The target was a DNA-binding transcriptional regulator of the MarR family, from the Terrabacteria group; the sequence used may be just one domain of it. The site lay where a hydrophobic helical surface met a short acidic loop, and the binder was a nanobody (VHH) of 121 residues. All structures and binding effects described here were predicted by computation, and none was measured.

Target sequence: MDRTDKEEFIFGSILLLSNKLQIMGDRILPDLTLKQWFLLLVISKMDADEKSVNTISSFIGSTRQNVKKMLIHLESKGFILIHKSQKDSRALNVELTKKSYQYFIDNANNAAQRVNSLFSDFSDKEIDTVKDFLEKFHGCVETYNGEDISNE

Starting nanobody: QVQLVESGGGSVQAGGSLRLSCAASGYTESIDAMAWFRQAPGKGDERVAVILNLFGLTNYADSVKGRFTISQDNAKNTVYLQMNSLKPEDTALYYCASRDGKYEPNKKTNWGQGTQVTVSS

Modelled complex:
């Protein structure tokens, strides 16, 4: 394979693996889809005053409509509380409930075990290399200006 | 107890660049997020950038988007703010904040004392 073939393989493989990991995660996680779990995880890292739908959407790379749908669903399951911000009536205050914190505690070891199992056949050097590659590639995607596409 | 120390402030002409650093010490088990805030004289605080301890996810205030970049060096427990294309309205006291990584409500926020940035026209 030449370099261009390898680059295309990497690009396509990330897209395909994202879908496959979603299906796998949805089957493994109790009570949540993988995307719902990831949404809660992002919210758990954020400051209370910054948990707007716009900010959450930016962090997870999803539309505001999809984020709202997931938040409403998570609230109905008792994982979050949604309030209007008193500072900005267009912003939402999202709080994790004790159920969410308990979910992270209860599932931390199982999640770690499953990730370790998935990567058990790879050397530390392979893991380090791929981790460094993905960090750099993420930066490249975030800064891509799309100039060749802007003529559409 | 986490202590946050900012550096890299100073004076620069409009259009110039500065790089701020925020070093964290007194480690907790983990830090969930690091952020940069600014306060101009007579104005309220503005969060200009945040980086999550989750794949390096970032978010920016609209006023600085495309001009400022937050990044981190986990080996040194340091977060940076690269400020390009500086404008006089960017003049402010810049300070960093961190949040503890405990899975509990009402997580503690730690604050630095700040470093002054002055942008002259």
């Amino acid at each position: 394979m030449d370099r261009t073939d390898k680059e295309e393989f990497i690009f396509g493989s990330i897209l395909l693996l994202s879908n496959k990991l979603q299906i796998m995660g949805d089957r493994i996680l109790p009570d949540l889809t993988l995307k719902q779990w990831f949404l809660l995880l992002v919210i758990s890292k954020m400051d209370a005053d910054e948990k707007s739908v716009n900010t959450i959407s930016s962090f997870i790379g999803s539309t505001r409509q999809n984020v709202k749908k997931m938040l409403i669903h998570l609230e109905s399951k008792g994982f979050i509380l949604i309030h209007k911000s008193q500072k900005d009536s267009r912003a939402l205050n999202v709080e994790l409930t004790k159920k969410s914190y308990q979910y992270f505690i209860d599932n931390a070891n199982n999640a770690a075990q499953r990730v370790n199992s998935l990567f058990s056949d790879f050397s530390d050097k392979e893991i380090d290399t791929v981790k460094d590659f993905l960090e750099k590639f993420h930066g490249c995607v975030e800064t891509y200006n799309g100039e060749d596409i802007s003529n559409e | 107890q986490v202590q946050l120390v900012e550096s890299g402030g100073g004076s620069v002409q409009a259009g110039g660049s500065l790089r701020l650093s925020c070093a964290a010490s007194g480690y907790t088990e983990s830090i969930d997020a690091m952020a940069w805030f600014r306060q101009a004289p007579g104005k309220g605080d503005e969060r200009v950038a945040v980086i999550l301890n989750l794949f390096g996810l970032t978010n920016y205030a609209d006023s600085v988007k495309g001009r400022f970049t937050i990044s981190q060096d986990n080996a040194k427990n340091t977060v940076y703010l690269q400020m390009n294309s500086l404008k006089p309205e960017d003049t402010a006291l810049y300070y960093c904040a961190s949040r503890d990584g405990k899975y509990e409500p009402n997580k503690k926020t730690n604050w630095g004392q700040g470093t002054q940035v002055t942008v002259s026209s």

Numbering runs sequentially along each chain rather than by an antibody scheme. In the starting model, the nanobody's CDR2 covered the target's Phe38, Leu41, Val42 and Phe59. Its CDR1 reached the target's Lys45, while CDR3 and framework residue Arg47 met the loop carrying the target's Asp47 and Glu50. Each trial changed the nanobody and was compared with the baseline, the best design up to that point.

## Trial 1: CDR2

Leu52Pro + Thr58Ile lowered predicted affinity sharply, and no reliable pose emerged. Leu52 had rested against the target's Lys45, Met46 and Phe59, whereas Thr58 only grazed Phe59. Proline shortens the side chain and constrains the backbone, so it may have both thinned this packing and distorted the loop.

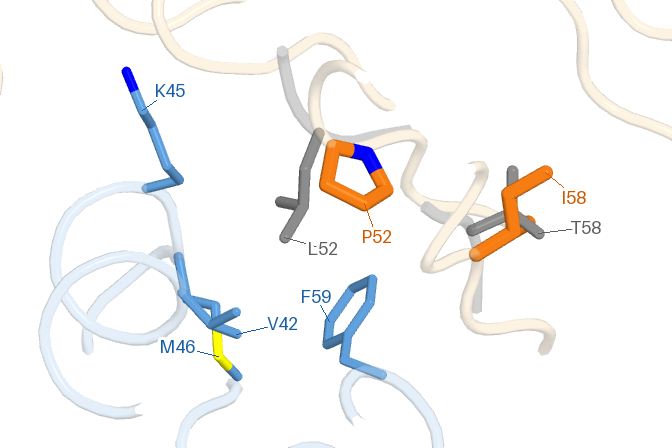
Leu52Pro + Thr58Ile overlaid on the baseline pose near the target's Lys45, Met46 and Phe59, with old side chains gray, new ones orange and target residues blue. Here and below, any dashes link polar atoms that lie close in one sampled model; the text counts only contacts that most of the models share.

## Trial 2: CDR2

With Leu52Phe + Leu54Lys, the modelled interaction became much weaker and the nanobody could not be placed with confidence. Leu54 had lain on the target's Phe38, Leu41, Val42 and Lys45. Lysine would bring a positive charge to that oily surface, beside another lysine, and the ring at 52 may have fitted poorly.

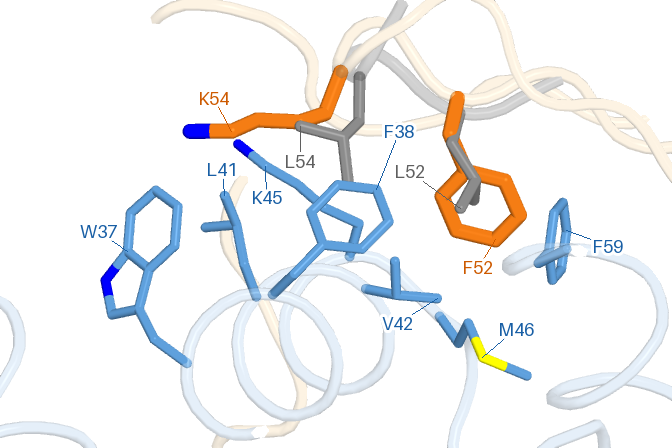
Leu52Phe + Leu54Lys overlaid on the baseline pose, with the target's Phe38, Leu41, Lys45 and Phe59.

## Trial 3: CDR2

Leu52Lys + Phe55Val gave far lower predicted affinity, with no dependable pose. Lysine at 52 would face the target's Met46, Phe59 and like-charged Lys45. Valine probably lacked the reach to replace Phe55 against the target's Phe38.

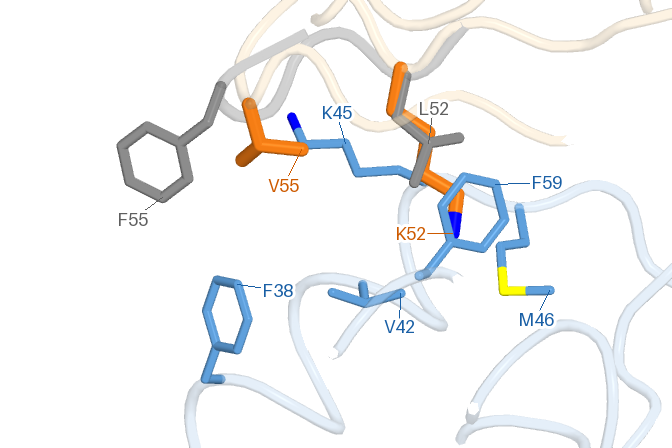
Leu52Lys + Phe55Val on the baseline pose, beside the target's Phe38, Lys45, Met46 and Phe59.

## Trial 4: CDR1 and CDR2

After Asp32Phe + Leu52Tyr, the modelled interaction was far weaker and the pose uncertain. Asp32 had formed a salt bridge with the target's Lys45, which phenylalanine cannot do. Tyrosine may also have been too bulky for the space Leu52 occupied.

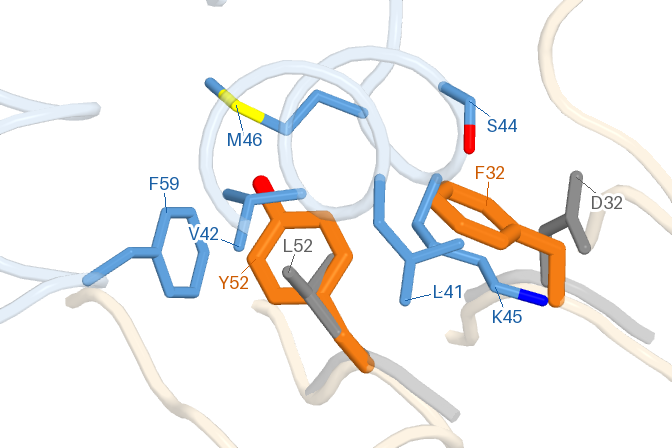
Asp32Phe + Leu52Tyr overlaid on the baseline pose around the target's Lys45, Met46 and Phe59.

## Trial 5: CDR2 and CDR3

Leu54Arg + Tyr103Arg caused a steep fall in predicted affinity and left no trustworthy pose. Arginine at 54 would put a large charged group on the target's hydrophobic helix face. Tyr103 had leaned on the target's Phe104, and its share in the loss could not be separated.

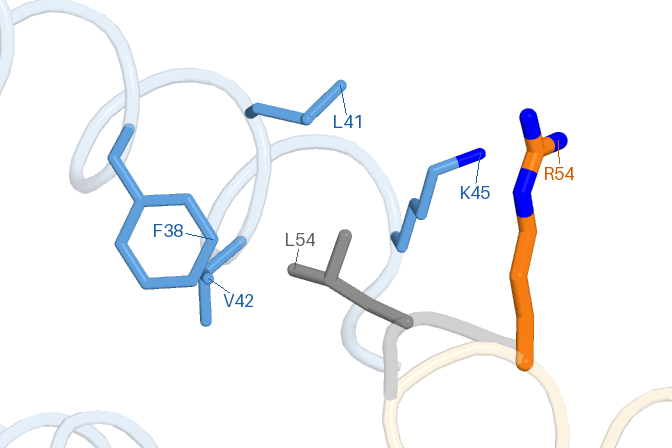
Leu54Arg with the target's Phe38, Leu41, Val42 and Lys45.

## Trial 6: CDR2

Leu52Ile + Leu57Val weakened the modelled interaction greatly, and no clear pose remained. Both leucines had touched the target's Phe59. The replacements were still hydrophobic but branched closer to the backbone, which suggested that shape mattered as well as oiliness.

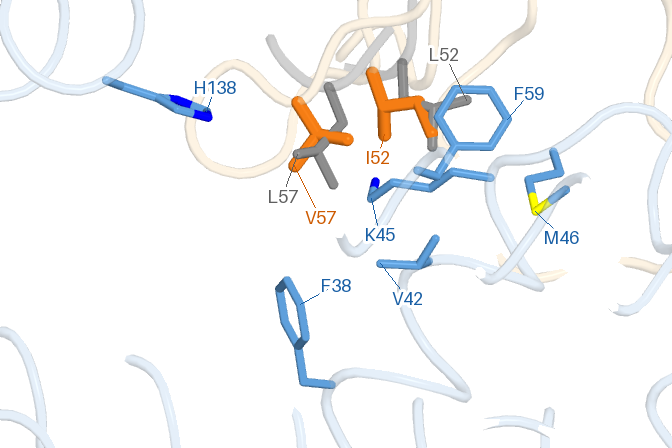
Leu52Ile + Leu57Val near the target's Val42, Met46 and Phe59.

## Trial 7: CDR1 and CDR2

For Asp32Gln + Leu54Glu, predicted affinity was much lower, without a reliable pose. Glutamine removed the charge that had paired with the target's Lys45. Glutamate at 54 could in principle have reached that lysine, but would probably have been shielded from water by the target's Phe38, Leu41 and Val42, which is costly for a charge.

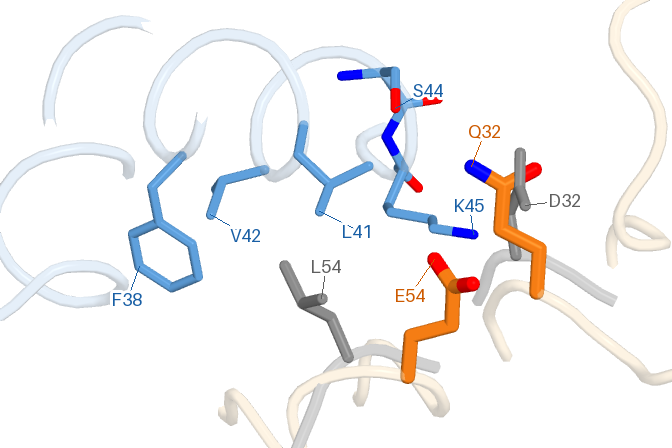
Asp32Gln + Leu54Glu on the baseline pose, with the target's Phe38, Leu41, Val42 and Lys45.

## Trial 8: CDR2

Leu54Met + Leu57Gly made the modelled interaction much weaker and the placement unreliable. Methionine kept a nonpolar, though more flexible, side chain at 54. Glycine left nothing to cover the target's Phe59 from position 57 and may have loosened the loop, so methionine was not necessarily responsible.

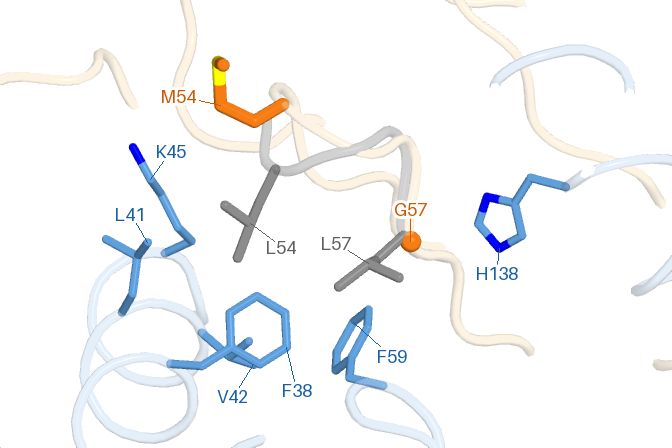
Leu54Met + Leu57Gly overlaid on the baseline pose by the target's Phe38, Leu41, Val42 and Phe59.

## Trial 9: CDR3

Arg99Lys + Tyr103Asp left predicted affinity about the same, and the baseline stayed. Lys99 lay against the target's Asp47, as arginine had, and added a salt bridge to it. Asp103 gave up tyrosine's contact with the target's Phe104, and the nanobody's Lys107 lost its hydrogen bond to the backbone of the target's Ser44. These effects may have cancelled, or each may have been small.

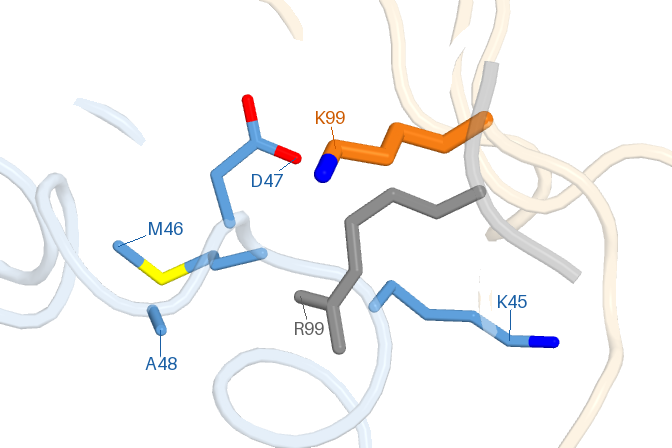
Arg99Lys beside the target's Lys45, Met46, Asp47 and Ala48.

## Trial 10: CDR2

Phe55Trp + Asn59Ser brought much lower predicted affinity and an unresolved pose. Phe55 had sat on the target's Phe38, where the larger tryptophan may not have fitted. Asn59 had hydrogen-bonded to the target's Ser58 and touched its Phe59, and serine may have been too short to do either.

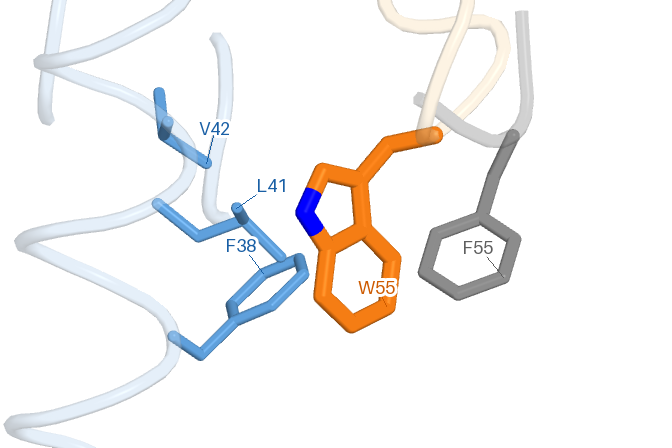
Phe55Trp on the baseline pose, next to the target's Phe38, Leu41 and Val42.

## Trial 11: CDR2

The modelled interaction with Leu54Gln + Leu57His was far weaker, and no convincing pose was found. Both changes set polar groups where leucines had covered the target's Phe38, Leu41, Val42 and Phe59. Those side chains offer no conventional hydrogen-bond partners, which probably made them poor neighbours even for uncharged polar residues.

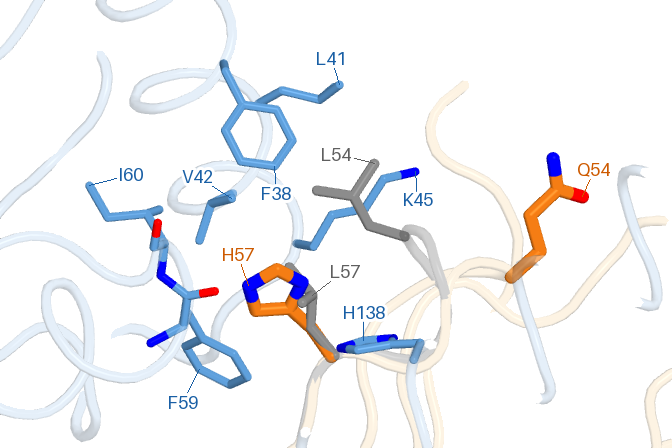
Leu54Gln + Leu57His overlaid on the baseline pose, with the target's Phe38, Leu41, Val42 and Phe59.

## Trial 12: CDR2

Phe55Ile + Leu57Asn sent predicted affinity far lower, leaving the pose in doubt. Isoleucine removed the aromatic ring that had met the target's Phe38, and asparagine presented an amide to its Phe59. Either could have undermined the hydrophobic contact.

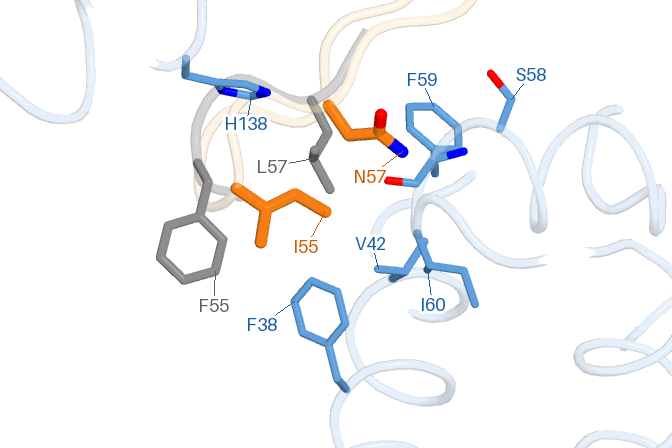
Phe55Ile + Leu57Asn on the baseline pose, near the target's Phe38, Ser58 and Phe59.

## Trial 13: CDR3

With Tyr103Asp + Glu104Pro, the modelled interaction was essentially unchanged, so neither change was kept. Pro104 settled against the target's Tyr101, which glutamate had only brushed, while Asp103 made no lasting contact. The nanobody's Arg47 lost its salt bridge to the target's Asp47, and Lys107 its hydrogen bond to the target's Ser44 backbone. As in trial 9, the tyrosine at 103 appeared dispensable.

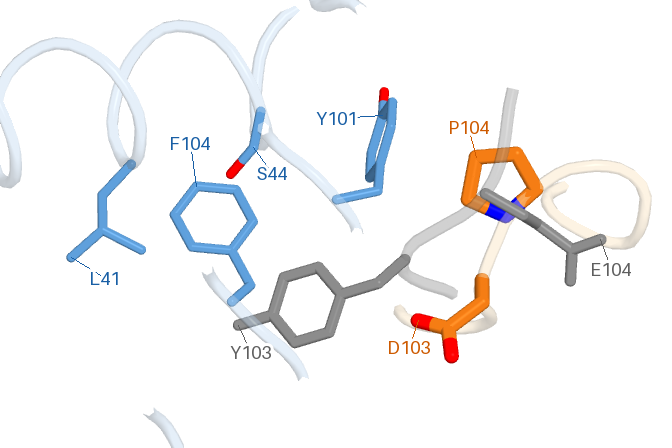
Tyr103Asp + Glu104Pro with the target's Ser44, Tyr101 and Phe104.

## Trial 14: CDR2 and CDR3

Gly56Arg + Lys108Tyr raised predicted affinity and became the new baseline. Neither old residue had held a steady contact. Arg56 formed a salt bridge with the target's Glu135, despite the like charge of its Lys131 nearby, and Tyr108 lay against the target's Asp47 and hydrogen-bonded to it.

The pose also shifted. Leu57 reached the target's Val42, while Arg99 and Asn106 gained hydrogen bonds to the backbone of the target's Lys45 and Met46, respectively. Asp32 lost its salt bridge to Lys45, and the nanobody's Arg47 stopped packing against the target's Glu50. The gain probably came from adding polar contacts while retaining the CDR2 leucines, though neither change was tested alone.

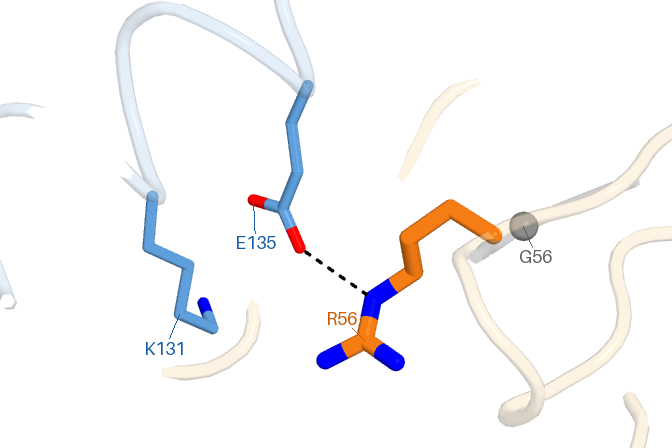
Gly56Arg with the target's Lys131 and Glu135.

## Trial 15: CDR1 and CDR3

Asp32Glu + Tyr103Asp strengthened the modelled interaction, and both changes were carried forward. In the shifted pose, Asp32 had hardly reached the target's Lys45; glutamate, one carbon longer, lay along it and restored the salt bridge. The nanobody's Arg47 also gained packing with the target's Asp47 and a salt bridge to its Asp49. Position 103 had no steady contact before or after, making Glu32 the likelier, though unproven, cause.

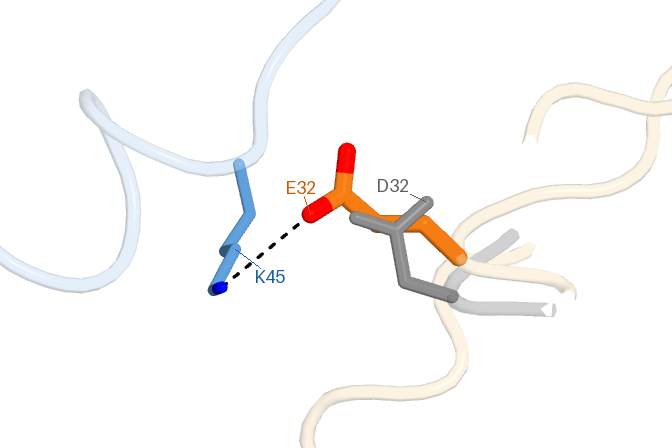
Asp32Glu beside the target's Lys45.

## Trial 16: CDR2 and CDR3

Predicted affinity for Leu54Ile + Arg99Lys was far lower, and the baseline stood. Ile54 still touched the target's Leu41 and Lys45 but missed Val42. Lys99 kept the salt bridge to the target's Asp47, yet lost arginine's packing there and its hydrogen bond to the Lys45 backbone. Leu52 also came away from Lys45, and the nanobody's Arg47 lost the contacts it had just gained.

Arg99Lys had been tolerated in trial 9, which might point to isoleucine's shape. However, Arg99 had since acquired its backbone hydrogen bond, so both changes could have contributed.

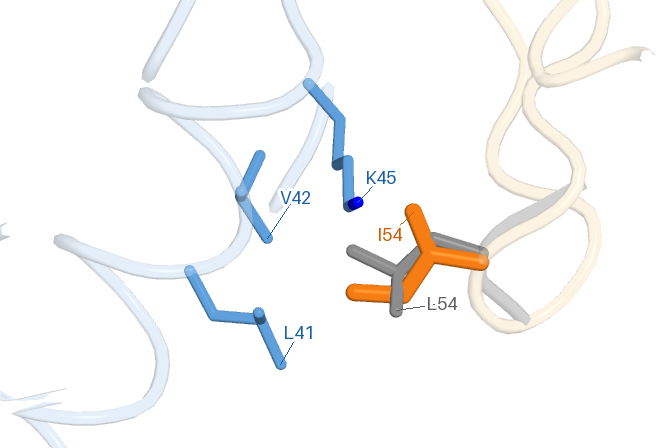
Leu54Ile with the target's Leu41, Val42 and Lys45.

## Trial 17: CDR1 and CDR3

Glu29Asp + Asn106Lys gave a stronger modelled interaction and replaced the baseline. Position 29 made no steady contact with either residue. Asn106 had hydrogen-bonded to the backbone of the target's Ser44 and Met46; Lys106 gave up those bonds, stayed against the target's Asp47 and Ala48, and formed a backbone-to-backbone hydrogen bond with Ala48. Asn59 regained its bond to the target's Ser58, while Leu52 lost contact with Lys45. A positive charge may have suited the acidic loop, but no salt bridge appeared at 106, and the contacts did not fully explain the gain.

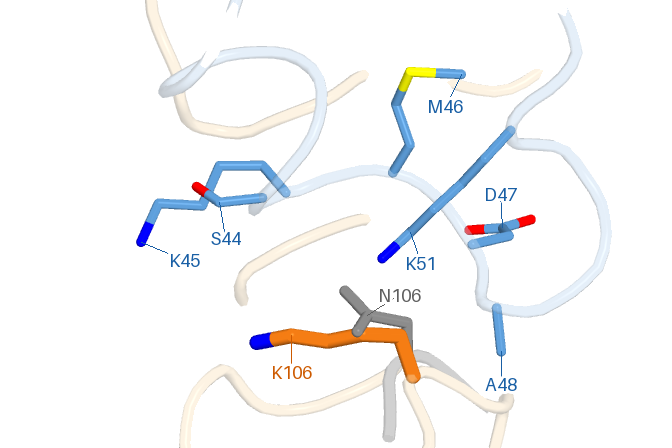
Asn106Lys near the target's Ser44, Met46, Asp47 and Ala48.

## The final design

The best design came from trial 17 and carried Glu29Asp + Asp32Glu + Gly56Arg + Tyr103Asp + Asn106Lys + Lys108Tyr. Its predicted affinity was far higher than that of the starting nanobody, and its interface was modelled with moderate confidence.

Final nanobody: QVQLVESGGGSVQAGGSLRLSCAASGYTDSIEAMAWFRQAPGKGDERVAVILNLFRLTNYADSVKGRFTISQDNAKNTVYLQMNSLKPEDTALYYCASRDGKDEPKKYTNWGQGTQVTVSS

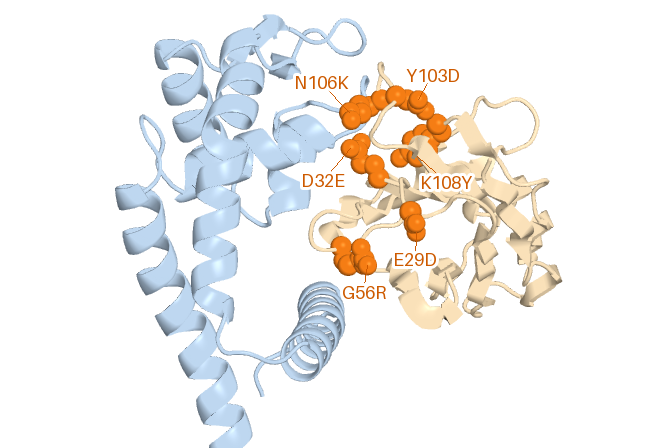
The whole final complex, with the target pale blue, the nanobody pale orange and side chains that differ from the start as orange spheres.

## What the target wanted

The predictions favored keeping the hydrophobic core of CDR2: Val50, Leu52 and Leu57 on the target's Phe59, Leu54 on its Leu41, Val42 and Lys45, and Phe55 on its Phe38, with Asn59 bonding to its Ser58. Every trial that altered 52, 54, 55 or 57 had much lower predicted affinity, although the changes always came in pairs. Charges, polar groups, larger rings and even similar hydrophobic replacements looked best avoided there.

Around that core, the predictions favored polar side chains long enough to reach their partners: glutamate at 32 for the target's Lys45, and arginine at 56 for its Glu135. The acidic loop around the target's Asp47 was best matched by the nanobody's Arg47, Arg99 and Lys106, with Tyr108 donating a hydrogen bond. Positions 29 and 103 ended without steady contacts and seemed to matter less. The predicted gains came from extending the rim of the interface while preserving its hydrophobic centre.